# A Minibinder on a Protein-Glutamate Methylesterase, Residue by Residue

The target is a protein-glutamate methylesterase from Pseudomonadota, possibly one domain of it.

Target sequence: MTVVEANDGMEVKKGHAYLAPGNFHLAIRRRGHAYICRVTHTEKVNRHRPSVDVLFDSMVKEVGKHATGVILTGMGADGAPGLLRMREAGSHTIGQDEASSVVYGMPRAARELGAVEFELPLCKVASKMLRLSSKPKP

Starting binder sequence: RTAGEEVARVVRRFARLADADDDDADLDDDRLPPLSRRTERILRRIERRDPVALAMSPRSRRGPLLALAAYRGSQ

This is the structural model for those sequences.
């Protein structure tokens, strides 16, 4: 798998991961039968740029139930409402558990909202992501 | 360990599992194929980044599926 830093308008290709540039938001948008990255310098969301909620909400709107959301260690609550909206849209959701978290902020907030379908230690998250990505949601 | 290092561990393991010839999600790290040097350089940058947001499209047999790993560091 190839990991790259996203530029605005990049097409989302199989076998690729797209990292939000520092101080920009990353979102996914549908363009025809493909997805593109949107990289923007709009206002901070939840006091952050990139904001996890911006990305997760784009997944709700543009991908729907075939997306998977993963929230890991972090301070604050950004991403928790967006992960809930992903779960409500039929997506699978993973949150890191407390025992394995350096900072149990964002995954705690997500759990408290009921956003987390699978609460897992860090060492099991990647395996779960693989299992979920190989099976379409019914 | 920092929060960035934890995110990078997840992304690295997922990327290696996705590239493996075997569908076994529980393979030991010693059994997984290495990533390219280019990809490893980007993962090292993730270790130092705060916050991190990623969108992924694995090469899965069922076509594109977006898998996300998202992290926020200290404020």
């Amino acid at each position: 798998m190839t990991v790259v830093e996203a530029n605005d308008g990049m097409e989302v290709k199989k076998g690729h991961a797209y990292l939000a540039p520092g101080n920009f938001h990353l979102a996914i948008r549908r363009r025809g039968h493909a997805y593109i990255c949107r990289v923007t310098h709009t206002e901070k969301v939840n006091r952050h740029r990139p904001s996890v909620d911006v990305l997760f909400d784009s997944m709700v709107k543009e991908v729907g139930k075939h997306a998977t959301g993963v929230i890991l260690t972090g301070m604050g609550a950004d991403g928790a409402p967006g992960l809930l909206r992903m779960r409500e849209a039929g997506s699978h959701t993973i949150g890191q558990d407390e025992a394995s978290s350096v900072v149990y902020g964002m995954p705690r907030a997500a759990r408290e909202l009921g956003a987390v379908e699978f609460e897992l230690p860090l060492c099991k998250v990647a395996s779960k992501m693989l299992r979920l990505s190989s099976k379409p949601k019914p | 360990r920092t929060a960035g290092e934890e995110v990078a561990r997840v992304v690295r393991r997922f990327a290696r599992l996705a590239d493996a010839d075997d569908d076994d999600a529980d393979l030991d790290d010693d059994r997984l194929p290495p990533l390219s040097r280019r990809t490893e350089r980007i993962l090292r940058r993730i270790e130092r980044r705060d916050p991190v947001a990623l969108a992924m499209s694995p090469r899965s047999r069922r076509g594109p599926l977006l898998a996300l790993a998202a992290y926020r560091g200290s404020q």

All structures and binding outcomes described here are computed inferences, not laboratory observations.

## Helix 1, strand 2 and the C-terminal tail

Step 1 combines E6R, S57T, Y71H and R72S. On the binder's first helix, E6 lies against the target's T73, V102 and L122 and hydrogen-bonds to Q96. S57, in strand 1, pairs through its backbone with G15 and H16. In the tail, Y71 rests on G74, while R72 grazes G74 and M75. The mutated design is a poorer predicted binder, so the start remains the running best. R6 loses T73 and Q96, T57 loses its strand pairing, H71 meets only P50, lightly, and S72 touches nothing. Serine's shorter reach may contribute, but the whole pose shifts, so no single mutation can be blamed.

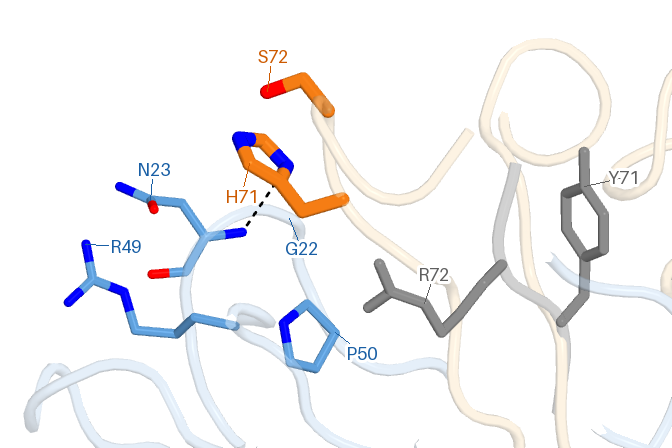
Close-up of Y71H and R72S near target residues G22, N23, R49 and P50, with the old binder laid onto the new pose; old side chains are gray, new ones orange and target residues blue. Here and below, any dashes link polar atoms that lie close in one sampled model; the text counts only contacts that most of the models share.

Step 2 tries A18K and L68Y. A18, on helix 1, brushes the target's L130; L68, on strand 2, lightly touches L55, F56 and V70. The model makes this version less likely to bind, and the running best stands. K18 reaches nothing, while Y68 settles more firmly on V70. The losses lie elsewhere, including A25's backbone hydrogen bond to S127. Tyrosine's extra bulk may disturb the fit, though the local contacts do not show why.

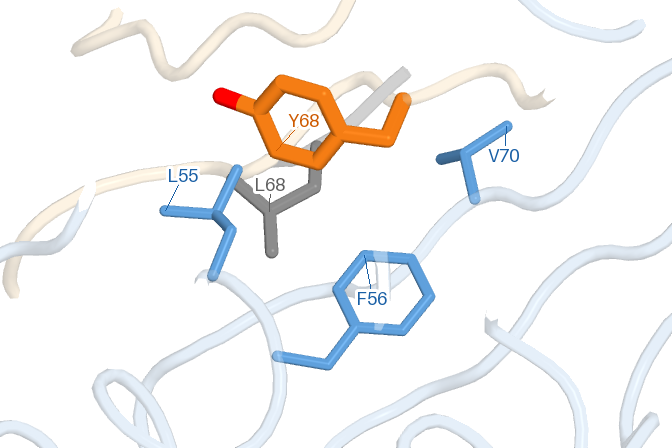
Close-up of L68Y near target residues L55, F56 and V70, with the old binder laid onto the new pose.

Step 3 brings L54I, R59M, G63A and Y71R. In strand 1, L54 sits against the target's L19. In the loop after it, R59 rests on G15 and G63 has no steady partner; Y71 still leans on G74. Together these mutations are predicted to strengthen binding, and all four carry forward in a new running best. I54 keeps L19, M59 adds K14, and A63 reaches S133. R71 hydrogen-bonds to H48, covers H48 and M106, and pairs through its backbone with T73. Arginine's length and polarity plausibly suit this edge, but the gain belongs to the set.

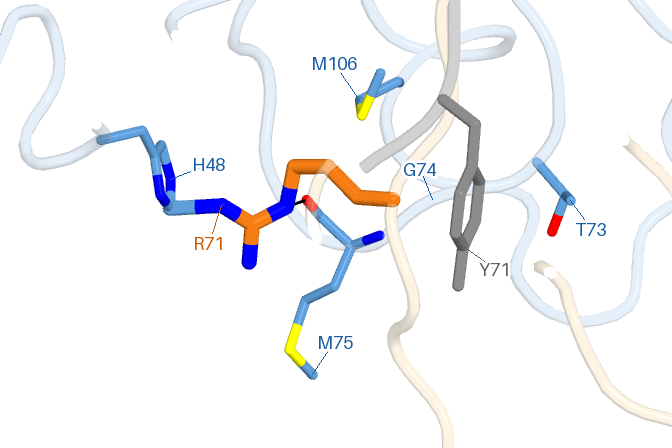
Close-up of Y71R near target residues H48, T73, G74, M75 and M106.

## The 58 turn, helix 2 and the paired strands

Step 4 tests A18V and P58K on that new background. A18 now grazes the target's M1 and L130, and P58 rests on S133. The modelled interaction gets weaker, and neither mutation is kept. Locally, both residues gain: V18 sits on M1, and K58 touches H66 and S133 while hydrogen-bonding to H66 and the backbone of L132. But the pose shifts, and A15's backbone bond with M1 and T39's bond to V3 disappear. The likeliest reading is that local gains are paid for elsewhere.

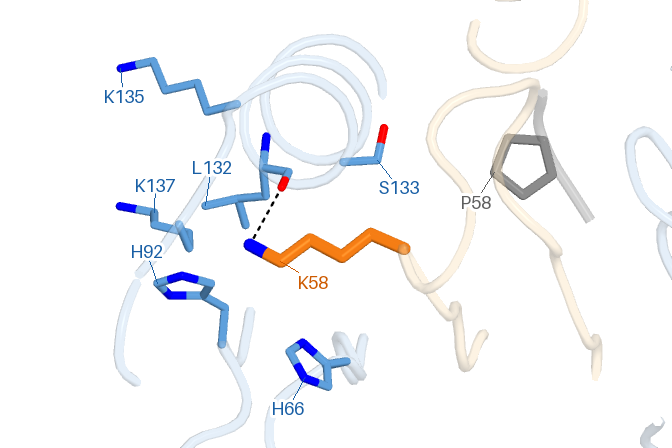
Close-up of P58K near target residues H66, H92, L132, S133, K135 and K137, with the old binder laid onto the new pose.

Step 5 moves to helix 2 with T39S and I46Y. T39's side chain hydrogen-bonds to the backbone of the target's V3 and rests against that residue; I46 covers L19. This pair is predicted to be damaging, and the running best is unchanged. S39 preserves both of T39's interactions. Y46 keeps L19 and adds a hydrogen bond to the backbone of A20, but R49 loses its own bond there. Tyrosine's larger, polar side chain may be competing with R49 for the same spot.

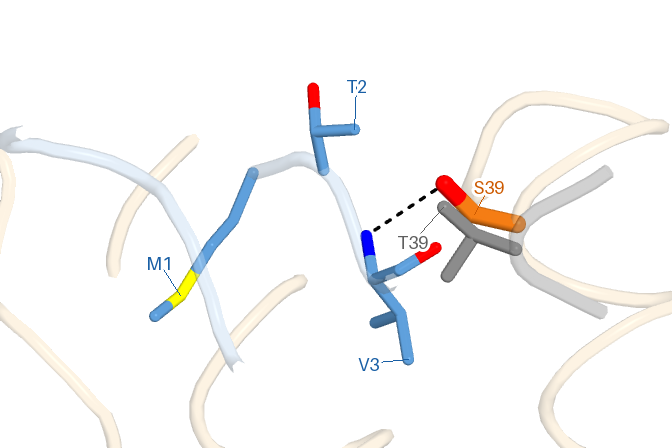
Close-up of T39S near target residues M1, T2 and V3.

Step 6 gathers F14L, I42L, A55R and A67M. F14, on helix 1, covers the target's M1, M129 and L130, and I42, on helix 2, touches V3. A55, in strand 1, pairs with Y18 and rests on I28. A67, in strand 2, pairs with T68 and V70 and sits against L55, F56 and M59. The result is a far poorer predicted binder, and none of the four is kept. L14 loses M1 and L130, L42 spreads to V4 and L19, and M67 holds its contacts. R55 loses its pairing and merely grazes H16; a long, charged side chain probably sits badly beside I28.

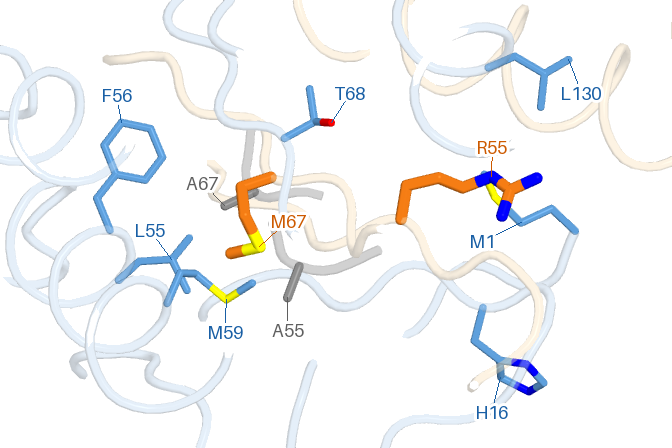
Close-up of A67M and A55R near target residues M1, H16, L55, F56, M59, T68 and L130.

## Position 6, the strand ends and the R49 loop

Step 7 pairs E6R with P58L. E6 still contacts the target's T73, V102, L122 and Q96, and P58 rests on S133. By the model this version is less likely to bind, so the running best stays. R6 holds the same three neighbors but exchanges the Q96 bond for one to the backbone of S100, and L58 keeps S133. Reversing the charge at position 6 may matter, yet the visible losses are elsewhere, at V10, A15 and R49.

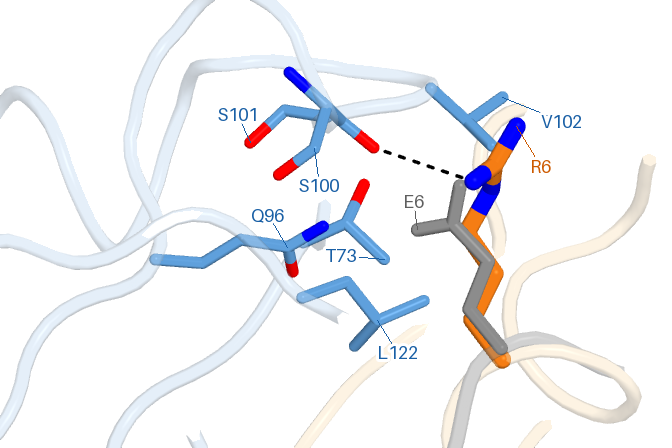
Close-up of E6R near target residues T73, Q96, S100, S101, V102 and L122.

Step 8 changes four residues: S57Q, P64N, A67G and L68V. S57 pairs with the target's G15 and H16, P64 rests on H66, A67 sits among L55, F56 and M59, and L68 covers V70, L72 and M129. The combination is predicted to weaken binding and is dropped. Q57 adds contacts with V12, K13 and K14, and N64 keeps H66. G67, however, retains only its backbone pairing, and V68 loses M129. Smaller side chains in strand 2 probably leave nonpolar surface uncovered.

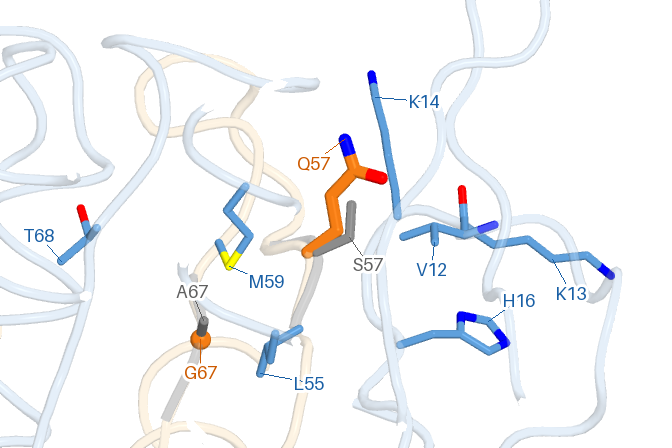
Close-up of S57Q and A67G near target residues V12, K13, K14, H16, L55, M59 and T68.

Step 9 makes R49Y and P51V, just ahead of strand 1. R49 forms a salt bridge with the target's E5, hydrogen-bonds to the backbone of A20 and touches G22; P51 rests on P50. The modelled interaction becomes much weaker, and the running best holds. Y49 only brushes E5, V51 only brushes T73, and the pose shifts. Tyrosine has no positive charge to offer E5, a likely part of the cost.

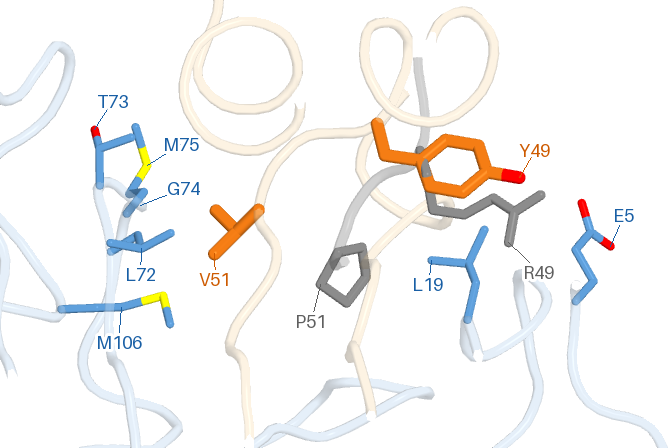
Close-up of R49Y and P51V near target residues E5, L19, L72, T73, G74, M75 and M106.

## Strand 1 and the loop that follows

Step 10 makes two modest swaps, I54V and L65I. I54 covers the target's L19. L65, just before strand 2, fills a patch formed by I28, Y35, M59 and V63 and pairs with T68. Even so, this is a poorer predicted binder, and neither swap carries forward. V54 makes only light contacts, and I65 gives up I28 and V63. Valine's smaller size and isoleucine's different shape may both reduce the nonpolar fit.

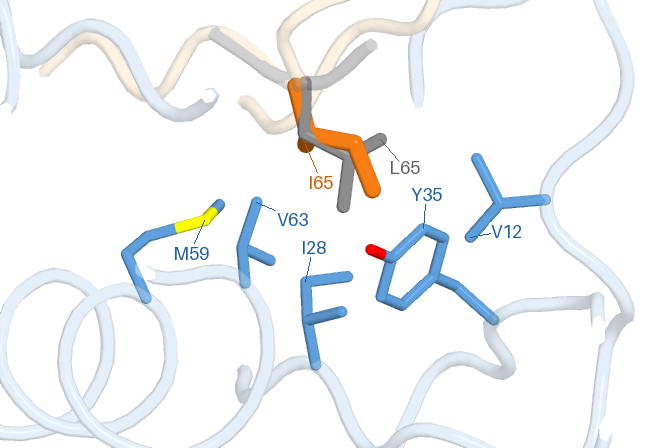
Close-up of L65I near target residues V12, I28, Y35, M59 and V63.

Step 11 introduces A3L, A15M, D23K and A53V. A3 grazes the target's T73 and V102, A15 touches M1 and pairs with its backbone, D23 grazes L130, and A53 pairs with A20. The set is predicted to be badly damaging, so the running best is untouched. L3, M15 and V53 all gain side-chain contact. Yet A15's backbone bond is lost, K23 touches nothing, and D26 loses its salt bridge with R131. Added bulk may fill space locally while upsetting the wider fit.

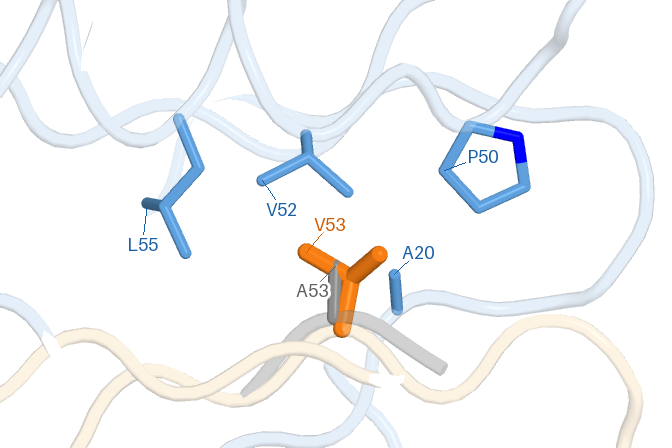
Close-up of A53V near target residues A20, P50, V52 and L55.

Step 12 turns M59 and L65 polar, with M59Q and L65T. M59 lies over the target's K14 and G15; L65 occupies the I28, Y35, M59 and V63 patch. Binding is predicted to weaken, and both mutations are left behind. Q59 keeps only G15. T65 still pairs with T68 but loses the whole nonpolar patch, which a small, polar threonine is poorly suited to fill.

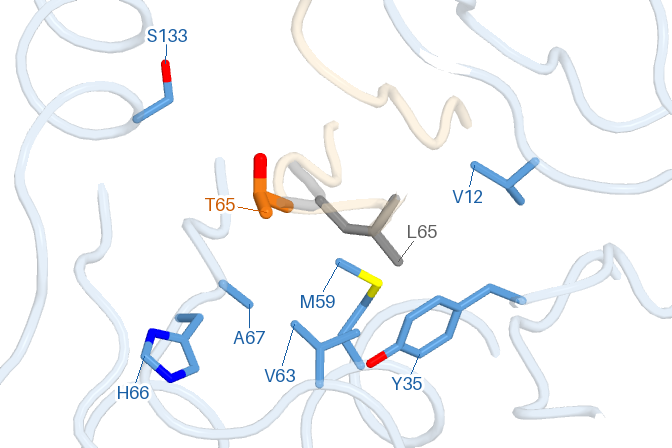
Close-up of L65T near target residues V12, Y35, M59, V63, H66, A67 and S133.

Step 13 alters D23P, I54L, M56L and R71E. D23 grazes the target's L130, I54 covers L19, M56 rests on A17 and M129, and R71 holds H48, M106 and T73. The design becomes far less likely to bind, by the model, and the running best remains. P23 grazes R131, L54 trades L19 for backbone pairing with V70, and L56 loses A17. E71 abandons all of R71's partners and brushes N23. Swapping a long positive side chain for a shorter negative one plausibly hurts, but the pose shifts too.

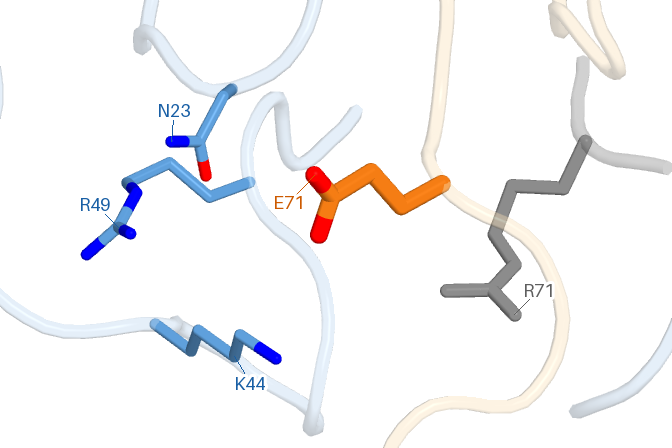
Close-up of R71E near target residues N23, K44 and R49, with the old binder laid onto the new pose.

Step 14 concentrates on strand 1 and its loop: I54A, A55V, M56A and A63G. The first three residues cover L19, I28 and the A17–M129 area of the target, and A63 touches S133. Predicted binding drops sharply, and nothing is carried over. A54 keeps L19, and V55 keeps its pairing while adding L55. A56 loses M129, and G63 barely meets S133. Trimming these side chains likely costs nonpolar contact.

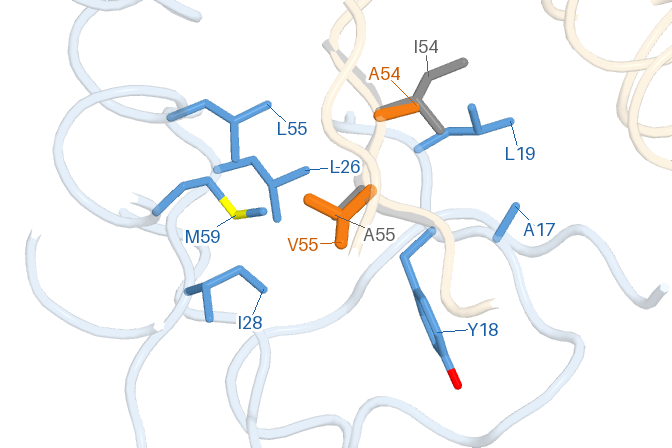
Close-up of A55V and I54A near target residues A17, Y18, L19, L26, I28, L55 and M59.

## The tail and the face of helix 1

Step 15 joins R1F, A15Q, A67V and R71Y. R1 brushes the target's V102, A15 pairs with M1, A67 nestles among L55, F56 and M59, and R71 grips H48. This is a much poorer predicted binder, and the running best stays. F1 changes little, and Q15 replaces the backbone bond with one from its side chain. V67 loses its pairing and its old neighbors for M129. Y71 makes only light contacts, none with H48; it lacks arginine's charge and reach.

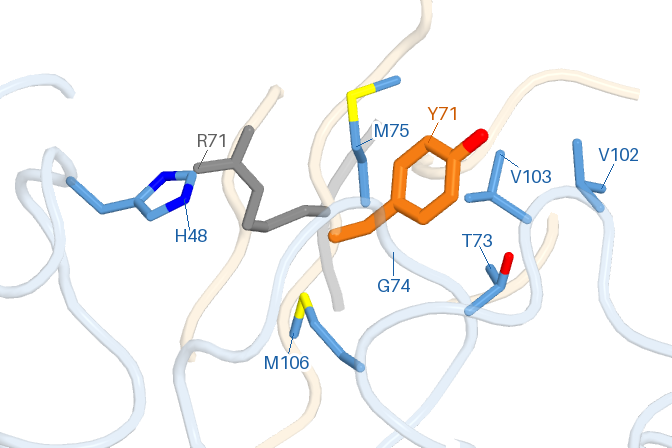
Close-up of R71Y near target residues H48, T73, G74, M75, V102, V103 and M106.

Step 16 applies R13K, L17F, D23H and V52T. R13 rests on the target's A126, L17 on A126 and L130, while D23 grazes L130 and V52 grazes L19. Modelled binding falls heavily, so all four are discarded. K13 adds a hydrogen bond to the backbone of C123, F17 adds S127, and T52 finds P50; only H23 loses touch. These contacts do not explain the drop. Phenylalanine's bulk might strain the helix's fit, since backbone bonds at A15 and A25 vanish.

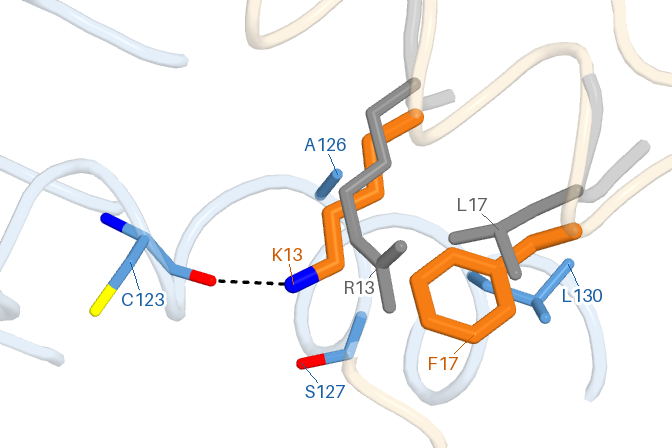
Close-up of L17F and R13K near target residues C123, A126, S127 and L130.

Step 17 pairs E6Q with M59R. E6 contacts the target's T73, V102, L122 and Q96; M59 covers K14 and G15. The pair is predicted to be advantageous, and both mutations enter a new running best. Q6 keeps every earlier contact and adds hydrogen bonds to the backbones of S100 and V102. R59 only grazes K14 and G15. A neutral amide, able to hydrogen-bond without glutamate's charge, seems to suit position 6, though the two mutations were not separated.

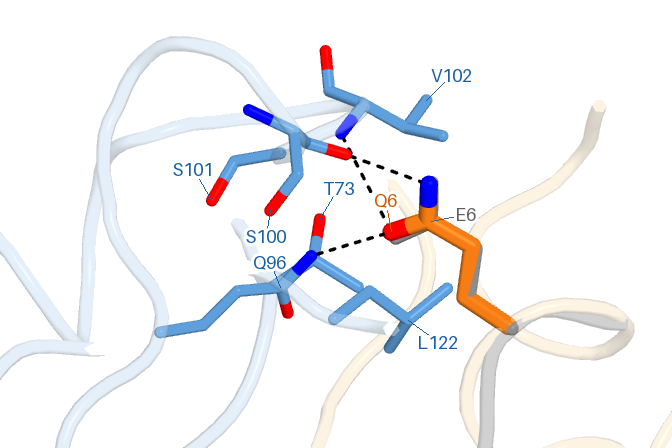
Close-up of E6Q near target residues T73, Q96, S100, S101, V102 and L122.

Step 18 enlarges or reshapes two neighbors in strand 1, with I54L and A55L. I54 covers the target's L19, and A55 pairs with Y18 against I28. The model predicts far weaker binding, and the running best is kept. L54 moves to V12, I28 and M59 and takes over the pairing with Y18, while L55 turns to M1 and A17. Leucine is probably too bulky for alanine's place, leaving the strand seated differently.

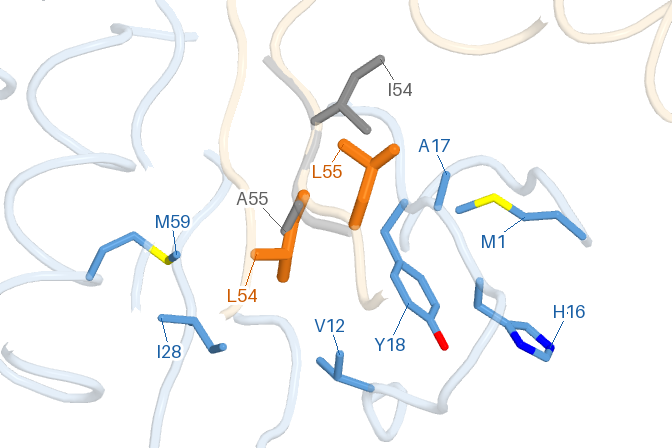
Close-up of I54L and A55L near target residues M1, V12, H16, A17, Y18, I28 and M59.

Step 19 makes R1K, Q6N, F14M and L35F. R1 grazes the target's V102, Q6 holds its network around Q96, S100 and V102, F14 covers M1, M129 and L130, and L35 grazes M1. The outcome is a far poorer predicted binder, and the running best does not change. N6 keeps Q96 but loses V102 and both backbone hydrogen bonds, consistent with its shorter side chain. M14 gives up M1, F35 touches nothing, and K1 behaves like R1.

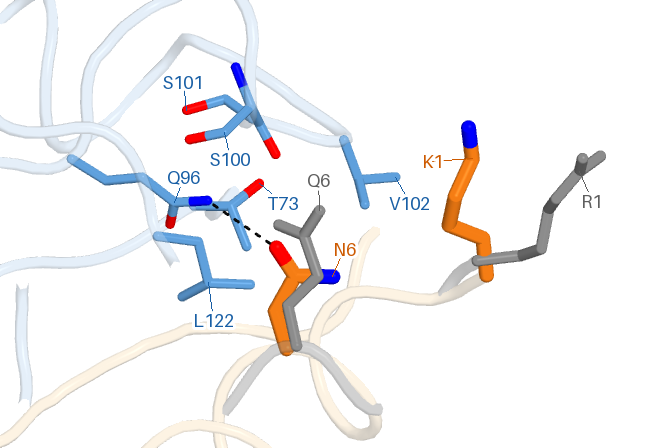
Close-up of Q6N and R1K near target residues T73, Q96, S100, S101, V102 and L122.

## The overall best design

The overall best is the design from step 17, a better predicted binder than the start. It differs by E6Q, L54I, G63A and Y71R; position 59 went to methionine and back to arginine.

Final binder sequence: RTAGEQVARVVRRFARLADADDDDADLDDDRLPPLSRRTERILRRIERRDPVAIAMSPRSRRAPLLALAARRGSQ

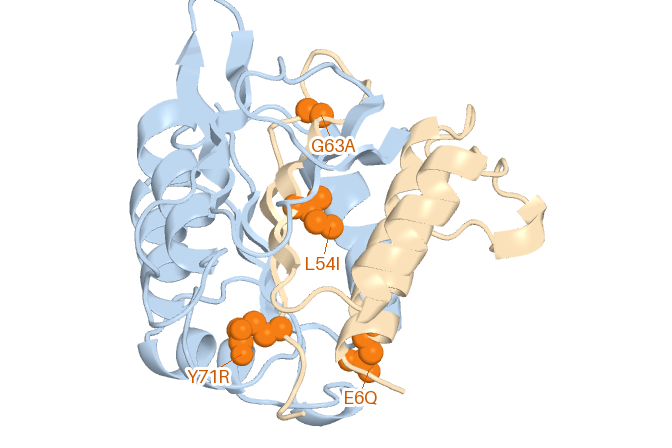
The whole final complex, with the target pale blue, the binder pale orange and the side chains that differ from the start shown as orange spheres.

## What this target wants from a binder

The predictions favor a helix 1 that is nonpolar where it meets the target's M1, L122, A126, M129 and L130, with F14 as a broad aromatic contact. Position 6 favors a neutral amide long enough to reach Q96, S100 and V102; arginine and the shorter asparagine both appeared in weaker sets. A15 is best left small.

The paired strands favor close-fitting nonpolar side chains: isoleucine at 54, methionine at 56, and leucine at 65 and 68. Alanine suits 55 and 67, where every replacement tried fared worse, always in company. Extra contacts there, or at 53, did not rescue a design.

At the edges, charge and reach matter. R49 answers the target's E5, D26 answers R131, and R71 reaches H48 and M106; histidine, glutamate and tyrosine at 71 all made poorer contacts. Position 59 looks more forgiving, since methionine and arginine each belonged to a favored set.

What to avoid, then, is charge against the nonpolar strand surface, bulk in the alanine positions, and loss of the charged partners at the rim. Most mutations were tested together, so these are preferences of the model, not isolated effects.